Student: The target is the ubiquinone biosynthesis O-methyltransferase of Xanthomonas campestris pv. campestris: MNPNPQSTSSNFHQTELDKFAALANRWWDADGPQKPLHALNPVRLDYVAARVALPGARVLDVGCGGGLLSEAMARLGAQVTAIDLAPELVKVARLHSLESSVQVDYRVQSVEDLAAEQPGSFDAVTCMEMLEHVPDPLAIIRACASLLKPGGTLFLSTLNRTPAAFALAVVGAEYIARLLPKGTHHYKDFIKPSELAAWLRTAELQLQDVSGMLYEPWRNRARLSSRTEVNYLACAVKP

The starting design is a 71-residue minibinder: SRKEFIKKLFMKKFKEYAEEEGLSEEEFEEAAEIFADILLDGYGERYEKLSDEEFEKLIDEMYEKWKKFNN

Computed backbone of the complex, before any changes:
Amino acid sequence: MNPNPQSTSSNFHQTELDKFAALANRWWDADGPQKPLHALNPVRLDYVAARVALPGARVLDVGCGGGLLSEAMARLGAQVTAIDLAPELVKVARLHSLESSVQVDYRVQSVEDLAAEQPGSFDAVTCMEMLEHVPDPLAIIRACASLLKPGGTLFLSTLNRTPAAFALAVVGAEYIARLLPKGTHHYKDFIKPSELAAWLRTAELQLQDVSGMLYEPWRNRARLSSRTEVNYLACAVKP
Amino acid sequence: SRKEFIKKLFMKKFKEYAEEEGLSEEEFEEAAEIFADILLDGYGERYEKLSDEEFEKLIDEMYEKWKKFNN
Repeated sequence: MNPNPQSTSSNFHQTELDKFAALANRWWDADGPQKPLHALNPVRLDYVAARVALPGARVLDVGCGGGLLSEAMARLGAQVTAIDLAPELVKVARLHSLESSVQVDYRVQSVEDLAAEQPGSFDAVTCMEMLEHVPDPLAIIRACASLLKPGGTLFLSTLNRTPAAFALAVVGAEYIARLLPKGTHHYKDFIKPSELAAWLRTAELQLQDVSGMLYEPWRNRARLSSRTEVNYLACAVKP
Repeated sequence: SRKEFIKKLFMKKFKEYAEEEGLSEEEFEEAAEIFADILLDGYGERYEKLSDEEFEKLIDEMYEKWKKFNN
């Protein structure tokens, strides 16, 4: 059994590395399939940076994907730990971080498992576009809350459950990688700000702000807005 | 009007889906209005020249993509 695994693994690893390098190049191409995420990233970064002093801060990025926000925060001096359950996305993120020489601690790990390892360890936690994909958003929020230091801030983004979000999701399905990340998106799983506020209260976090994000696909432009009917950012503080 | 035509097509095609996802009738009509606005405002030049039959085909294609994306 020794010659099969060793020899096959060596050739398989090189082919896998080539495959993930190609995925990383596509993911990190600002004009590629992840073009909307690239347009949104500065808006997300600015929202966080306005509320947390990133240089020297310990920051956790939950559901980090291919690493766009994680690297952006690290470039501003944050000590970033980034987790995702999708091993292929973590591999994309790791490969890009080597090329860009940006240090991020990427892990294939659940937020609940990390909360058991490192309670009270982070100045900030980001959880962007994740809650609408999980069966128990409150459990995720509780895990994020337990990971925060007292005085730390949780940042969230998600899709609102409104007629506007429903209509835009239908249009966005033609451009799968633009407004709605790949994966199961059911309107009933979109989250109203009032529902998020209730969950944050249950997790003993204090909601501080809710701001909309607008993405205009025909202009490939994103910005903050007072209009929250499609999607929104929120932040909450752990007392 | 073209907006009303698009709204009616959307509502006819997506009715079962909207019910499964829990939209009220009022919410679904509002979604149809917004959908029509997005098509005419965001893609208006592209769609201004389509016939009613071509619009119907477009919305059928969007529905099939939506079904595959969300199932």

Where do they meet?

Tutor: The binder's three helices gather around a largely hydrophobic helical stretch of the target that includes P163, F166, V170 and V171. Beside it, binder E21 hydrogen-bonds to target H186, Y187 and K188. Throughout, residues numbered up to 71 are the binder's, and higher ones are the target's. Every structure, gain, loss and tie here is a computational estimate, not a measurement.

Student: With the starting design as our reference, would K65Y, in helix 3, count as an affinity-maturing edit?

Tutor: No, predicted affinity stays flat, so the reference stands. K65 forms a salt bridge with target E174, whereas the tyrosine only grazes A173. The bridge seems dispensable, or else small packing changes elsewhere make up for it.

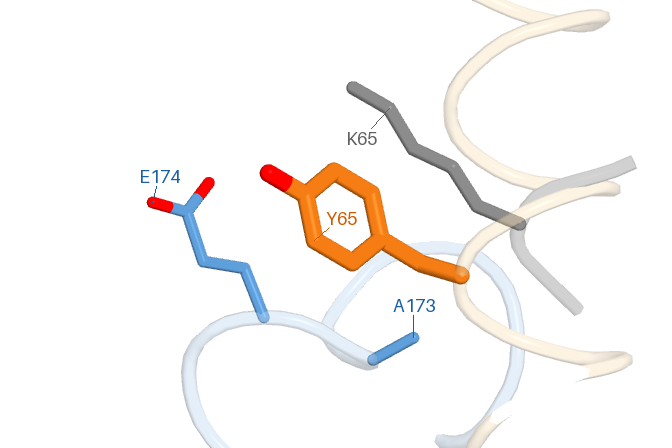
K65Y beside target A173 and E174, with the old side chain gray, the new one orange and target residues blue. In every panel, a dashed line is a polar contact in that particular model; only those that persist from model to model count as bonds in the text.

Student: Do A31Y in helix 2 and W66L in helix 3 together improve affinity?

Tutor: No, predicted affinity drops sharply. In the reference, A31 rests against target P163, and W66 against A169 and V170. The mutant cannot be placed reliably on the target, so its contacts cannot tell us which edit is responsible.

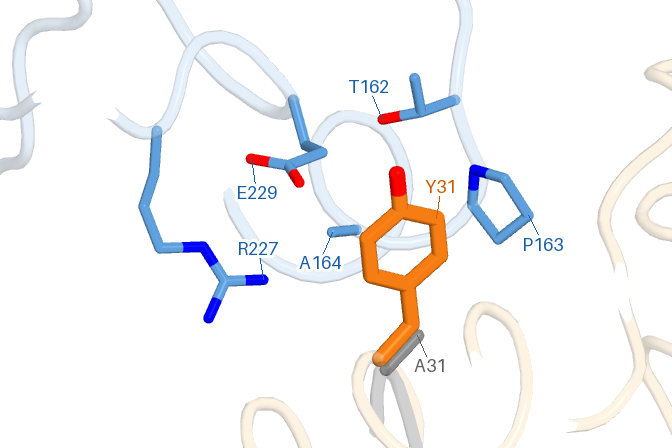
A31Y near target T162, P163, A164, R227 and E229, with the old binder overlaid on the new pose.

Student: Should A31Y paired with L23F, in the loop after helix 1, bind worse than the reference?

Tutor: Yes, it is predicted to bind worse. Y31 reaches target T162, P163, A164 and E229, but the binder shifts. Residue 23 leaves F166 and Y187 for P163, and binder F10 and F14 both lose V170. Both mutants with A31Y suffer, suggesting that a large ring does not fit where alanine sits.

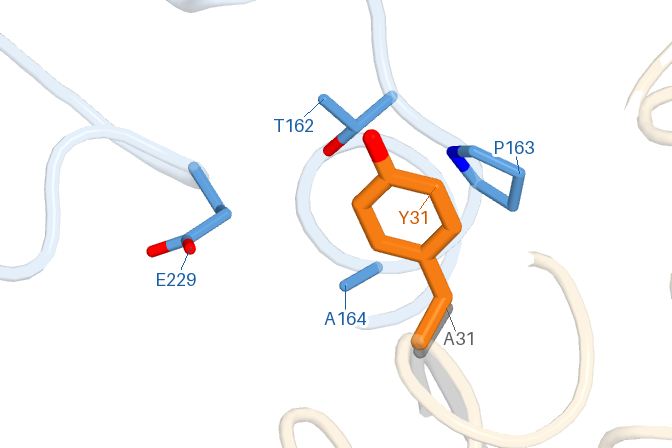
A31Y with target T162, P163, A164 and E229, the old binder superposed on the new pose.

Student: Does W66L alone enhance binding?

Tutor: Yes, it enhances predicted binding, and this mutant becomes the reference. Leucine only brushes target A169 and V170, where tryptophan packs, but binder F28 now meets F166 and M62 meets V170. Removing the bulky indole may let its neighbors settle onto the target. This also points to A31Y as the trouble in the earlier pairing.

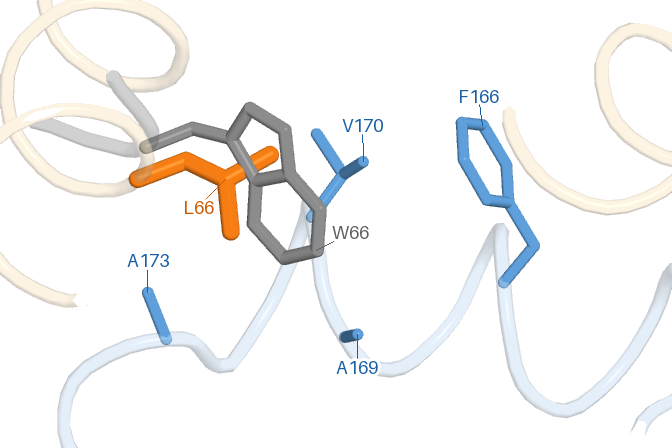
W66L alongside target F166, A169, V170 and A173.

Student: Is I38L, in helix 2, likely to make the binder stickier?

Tutor: No, binding is expected to be unchanged, and we keep I38. Both side chains lie against target A167, L168 and V171. They have the same size and similar hydrophobicity, and this patch appears indifferent to their branching.

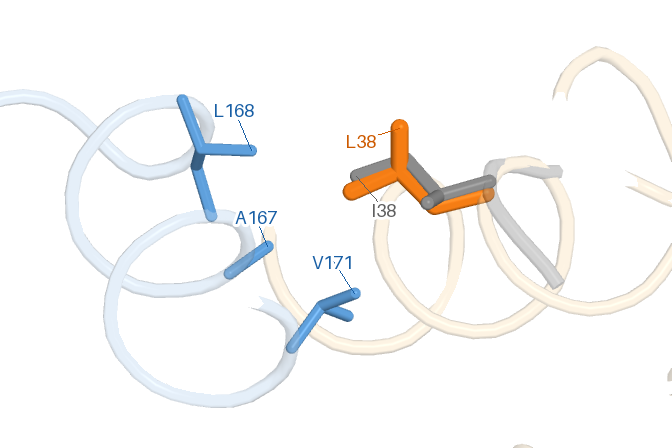
I38L facing target A167, L168 and V171.

Student: If we make M62F and L66Y, both in helix 3, do we lose affinity?

Tutor: No, we gain a little in the prediction, and this becomes the reference. F62 covers target V170 and V171 as methionine does, while Y66 sits more fully on A169 and V170 than leucine. Binder N70 also gains a hydrogen bond to H186. Single aromatic rings may fill this space without tryptophan's bulk, though neither edit can take the credit alone.

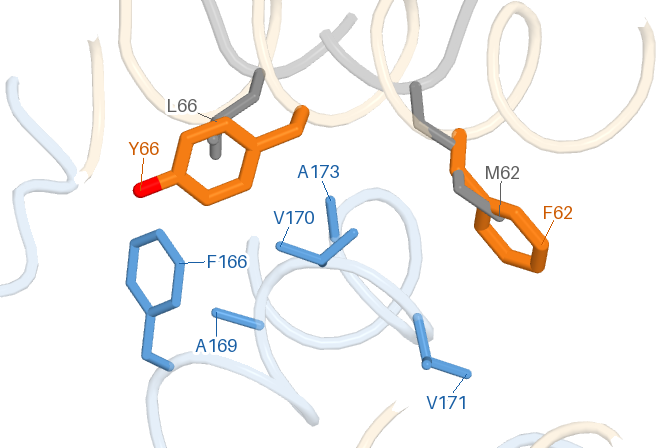
L66Y and M62F with target F166, A169, V170, V171 and A173.

Student: Would A18M in helix 1, together with F62A, mature affinity?

Tutor: No, the pair erodes predicted affinity. A62 keeps only a glancing contact with target V170 and loses V171. M18 finds no stable partner, where alanine lightly touches F166. Uncovering the valines is a plausible cause, but A18M may contribute.

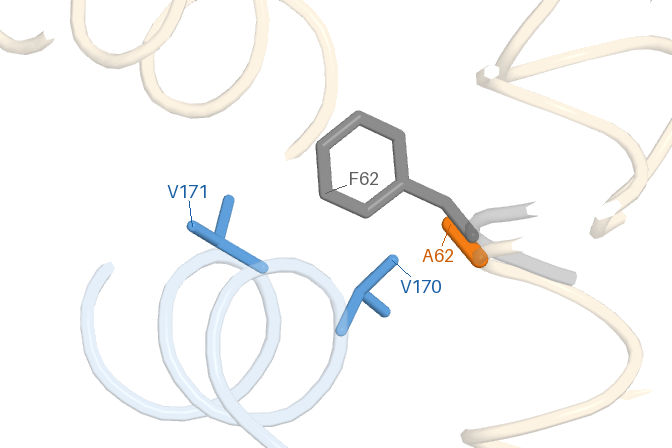
F62A opposite target V170 and V171.

Student: Can you tell me whether F10I and E21L, both in helix 1, improve affinity?

Tutor: No, computed affinity drops steeply. The reference uses F10 to cover target F166 and V170, and E21 to hydrogen-bond with H186 and the backbone of Y187 and K188. A leucine side chain cannot make those bonds, and isoleucine has less reach than phenylalanine. Either could matter, but the mutant has no trustworthy pose to inspect.

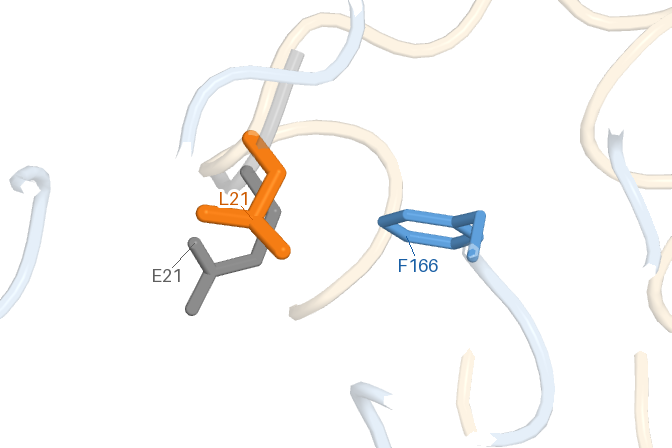
E21L and target F166, with the old binder laid over the new pose.

Student: Should the I34W mutant, edited in helix 2, bind worse than the reference?

Tutor: No, it is predicted to bind about the same, so I34 stays. Isoleucine spans target P163, A164 and A167, while tryptophan contacts only A164. New contacts from helix 3 to target K182 and G183 may offset that loss.

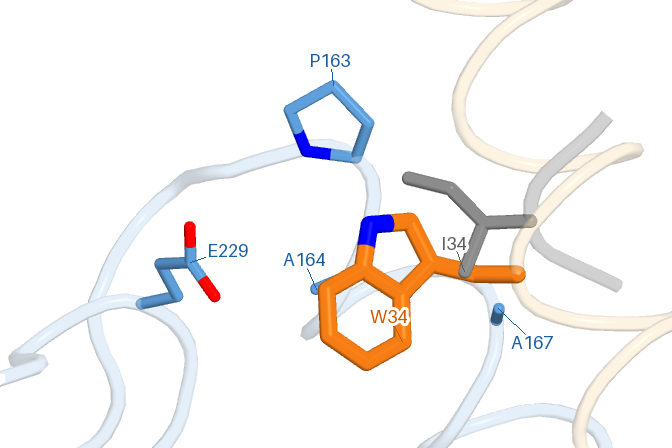
I34W near target P163, A164, A167 and E229.

Student: Does combining F62M and F69E in helix 3 enhance binding?

Tutor: No, it greatly reduces modelled binding. F69 nestles among target A173, I176, A177 and H185, whereas glutamate merely skims A173, A177 and G183. M62 also makes only faint contact with V170 and V171. Earlier references carry M62, so I suspect mainly the charge placed on a largely nonpolar patch, although the edits are not separated.

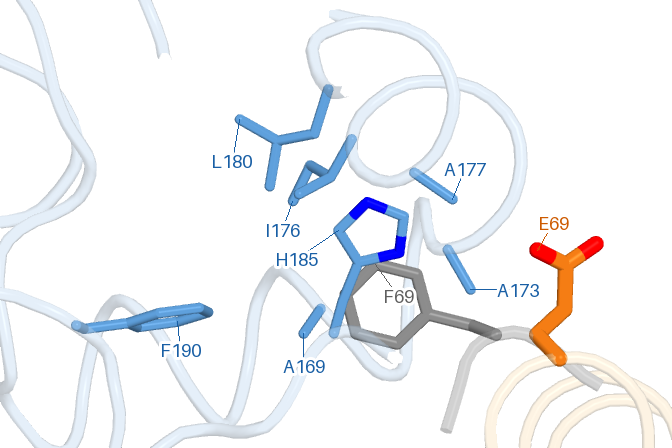
F69E amid target A169, A173, I176, A177, L180, H185 and F190.

Student: Is F69M likely to make the binder stickier?

Tutor: No, predicted binding is unchanged, and the reference keeps F69. Methionine retains the contacts with target A173, I176, A177 and H185, and its backbone hydrogen-bonds to that of G183. This patch apparently does not require an aromatic ring.

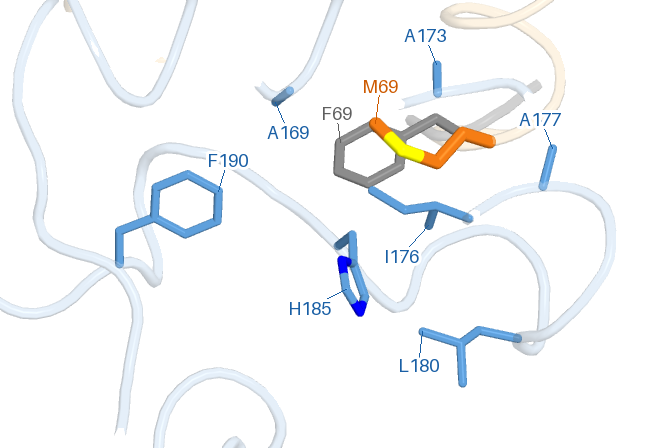
F69M with target A169, A173, I176, A177, L180, H185 and F190.

Student: If we make F10I and K65E, do we lose affinity?

Tutor: Yes, predicted affinity falls a long way. F10I removes the ring lying on target F166 and V170, and K65E replaces the salt bridge partner of E174 with a like charge. Repulsion could explain why glutamate might cost more than tyrosine here. However, the mutant's placement is too uncertain to show that, and F10I could account for much of the loss.

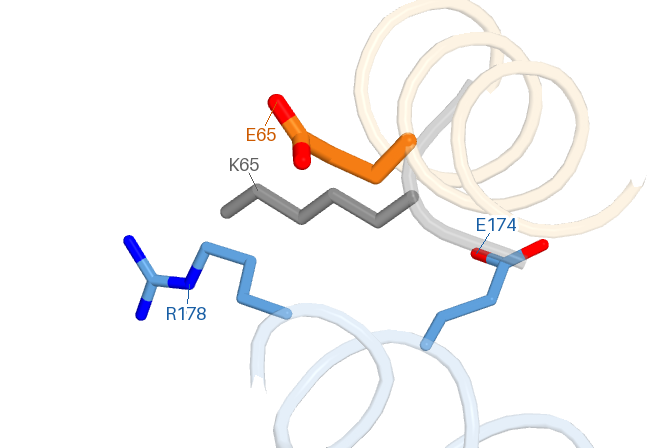
K65E with target E174 and R178, the old binder overlaid on the new pose.

Student: Would F69L be considered an affinity-maturing edit?

Tutor: No, computed affinity stays flat, and F69 remains. Leucine meets the same target residues, A173, I176, A177 and H185, and adds the backbone bond to G183. As with methionine, a sizeable hydrophobic side chain seems sufficient.

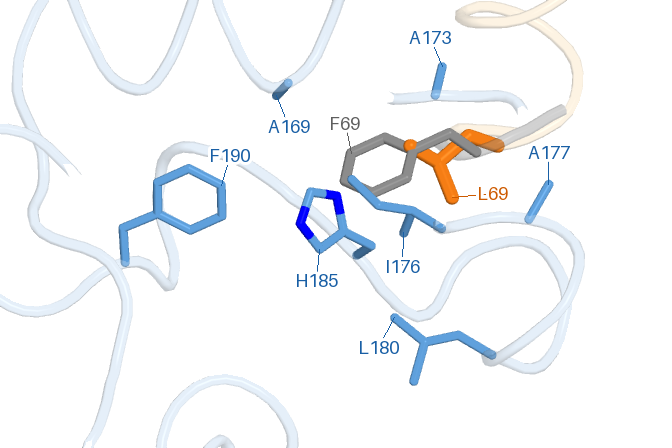
F69L among target A169, A173, I176, A177, L180, H185 and F190.

Student: Does I38F with F69N improve affinity?

Tutor: No, affinity is predicted to drop. F38 keeps isoleucine's contacts with target L168 and V171. N69 hydrogen-bonds to the backbone of A173 and still touches H185, but gives up I176 and A177. Binder F35 and F62 also lose V170. The new bond may not repay the lost hydrophobic contact, or the larger F38 may disturb its neighbors.

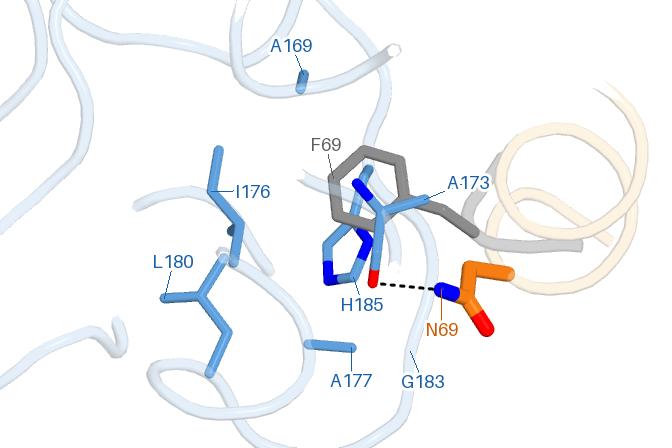
F69N beside target A169, A173, I176, A177, L180, G183 and H185.

Student: Should a mutant with E30L and A31I, both in helix 2, bind worse than the reference?

Tutor: Yes, far worse by prediction. E30 and A31 both lean on target P163, and no dependable pose emerges once they are replaced. As with A31Y, crowding at position 31 is a reasonable guess, though E30L may share the blame.

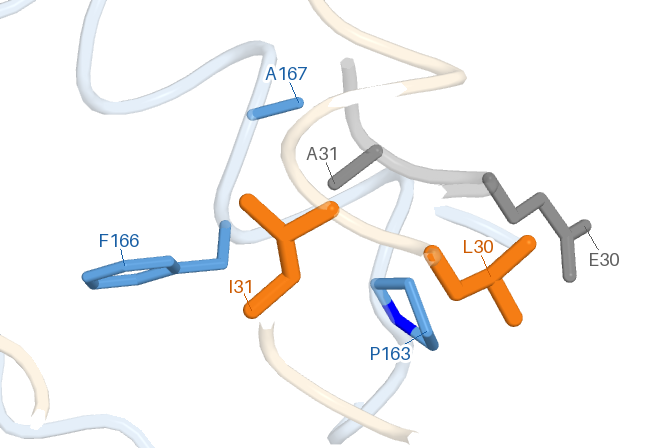
A31I and E30L near target P163, F166 and A167.

Student: Do F14W in helix 1 and L23M in the loop enhance binding?

Tutor: No, predicted binding is essentially unaltered, so neither is kept. W14 adds target F166 to the V170 contact that F14 makes, and M23 lies on F166 and Y187 just as leucine does. Meanwhile, binder F10 loses V170, so contact seems to be redistributed with no net benefit.

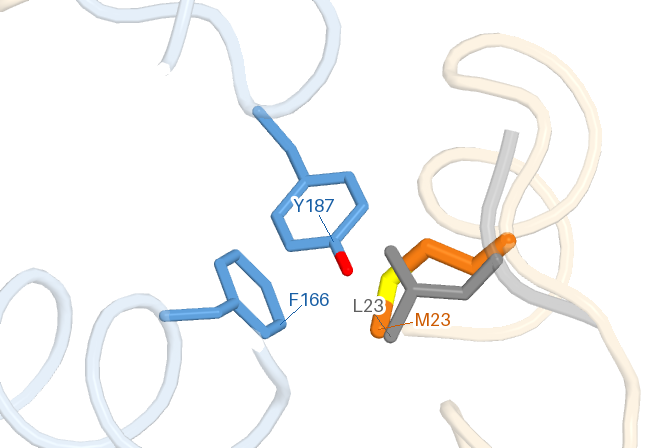
L23M next to target F166 and Y187.

Student: Are M11L and Y17I, both in helix 1, likely to make the binder stickier?

Tutor: Yes, it is predicted to be stickier, and this mutant becomes the reference. Y17 has no consistent target contact in the previous reference, whereas I17 settles against F166. Binder N70 also gains a backbone hydrogen bond to H186. Residue 11 has no stable target contact before or after. Nonpolar packing by I17 is the more visible explanation, but L11 could help indirectly.

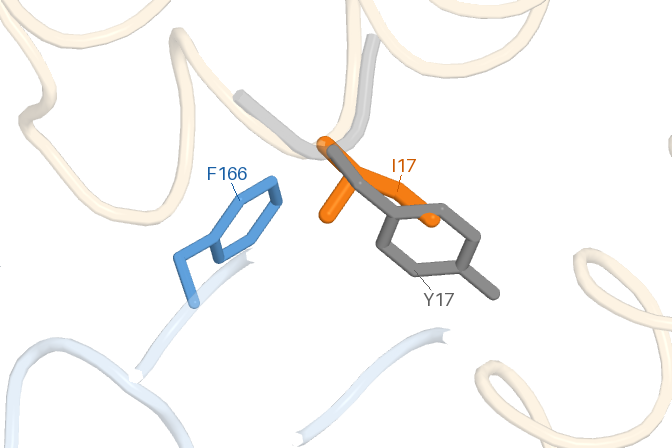
Y17I beside target F166.

Student: If we make L23P and F69E, do we lose affinity?

Tutor: Yes, expected affinity falls heavily. P23 keeps target Y187 but loses F166, and proline may constrain the loop. In this reference, F69 contacts A173, I176, A177, L180, H185 and F190. Of these, glutamate keeps only H185, to which it hydrogen-bonds. Both edits remove hydrophobic contact, so both may contribute.

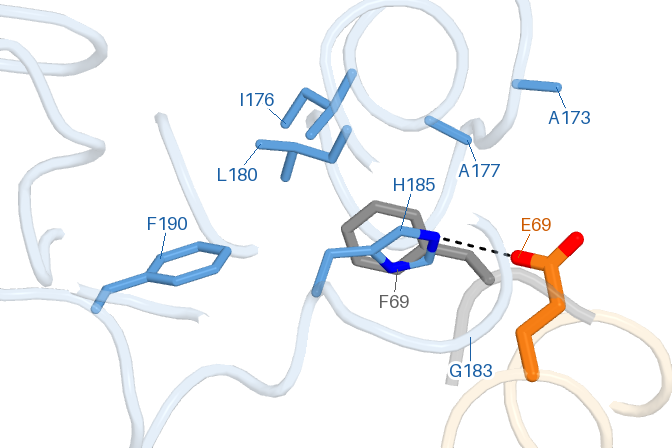
F69E with target A173, I176, A177, L180, G183, H185 and F190.

Student: Would F10I with L23F mature affinity?

Tutor: No, it erodes predicted affinity. F23 preserves leucine's contacts with target F166 and Y187, but I10 no longer holds F166 or V170. Binder I17 and F28 lose F166 too. Every mutant containing F10I does worse, which suggests that the ring matters, although each carries another edit and L23F also appears in an earlier loss.

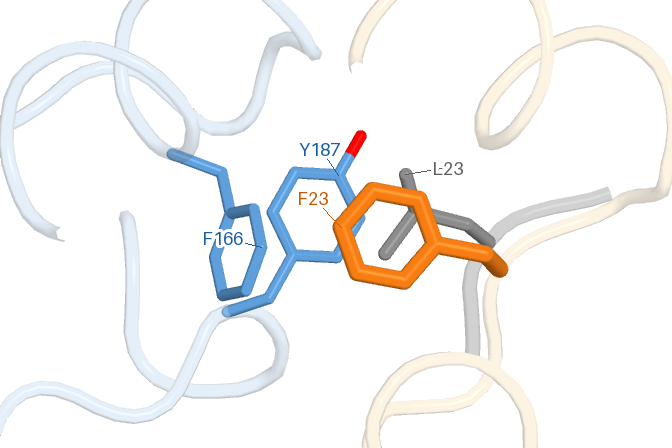
L23F alongside target F166 and Y187.

Student: Which design comes out best overall?

Tutor: The one carrying M11L, Y17I, M62F and W66Y, the last reached by way of leucine: SRKEFIKKLFLKKFKEIAEEEGLSEEEFEEAAEIFADILLDGYGERYEKLSDEEFEKLIDEFYEKYKKFNN

It is predicted to bind far better than the starting design, and its interface is modelled with confidence.

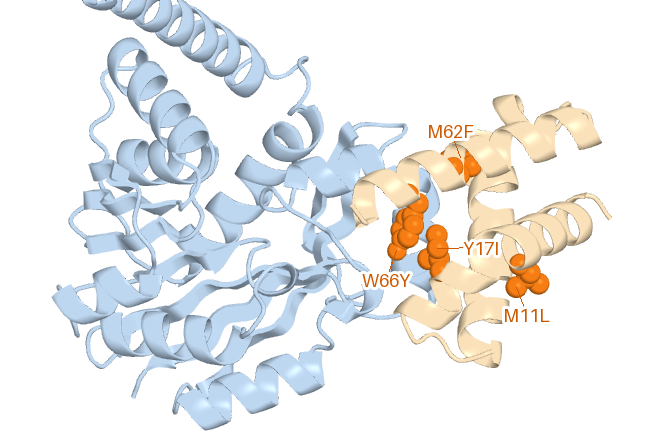
The whole final complex, with the target pale blue, the binder pale orange and side chains that differ from the start as orange spheres.

Student: So what does this target want from a binder?

Tutor: The predictions favor close hydrophobic cover of target F166, V170 and V171. Binder F10, I17, L23 and F28 surround F166, while F14, F35, I38 and F62 cover the valines. At position 66 they favor leucine over tryptophan, and slightly prefer tyrosine when it is paired with F62. Position 69 suits a substantial nonpolar side chain against target A173, I176, A177 and H185, with phenylalanine, methionine and leucine about equal. At the polar edge, binder E21 and N70 supply hydrogen bonds to the target's H186 to K188 stretch.

Some substitutions at 14, 23, 34, 38 and 65 are tolerated without predicted gain. The predictions disfavor enlarging A31 against target P163, trimming F10 or F62, and putting glutamate or asparagine at 69. They also suggest caution with E21L, K65E, E30L and a proline or phenylalanine at 23. All these warnings come from paired edits, so they are firmest where the pattern recurs: keep position 31 small, position 10 aromatic and position 69 hydrophobic.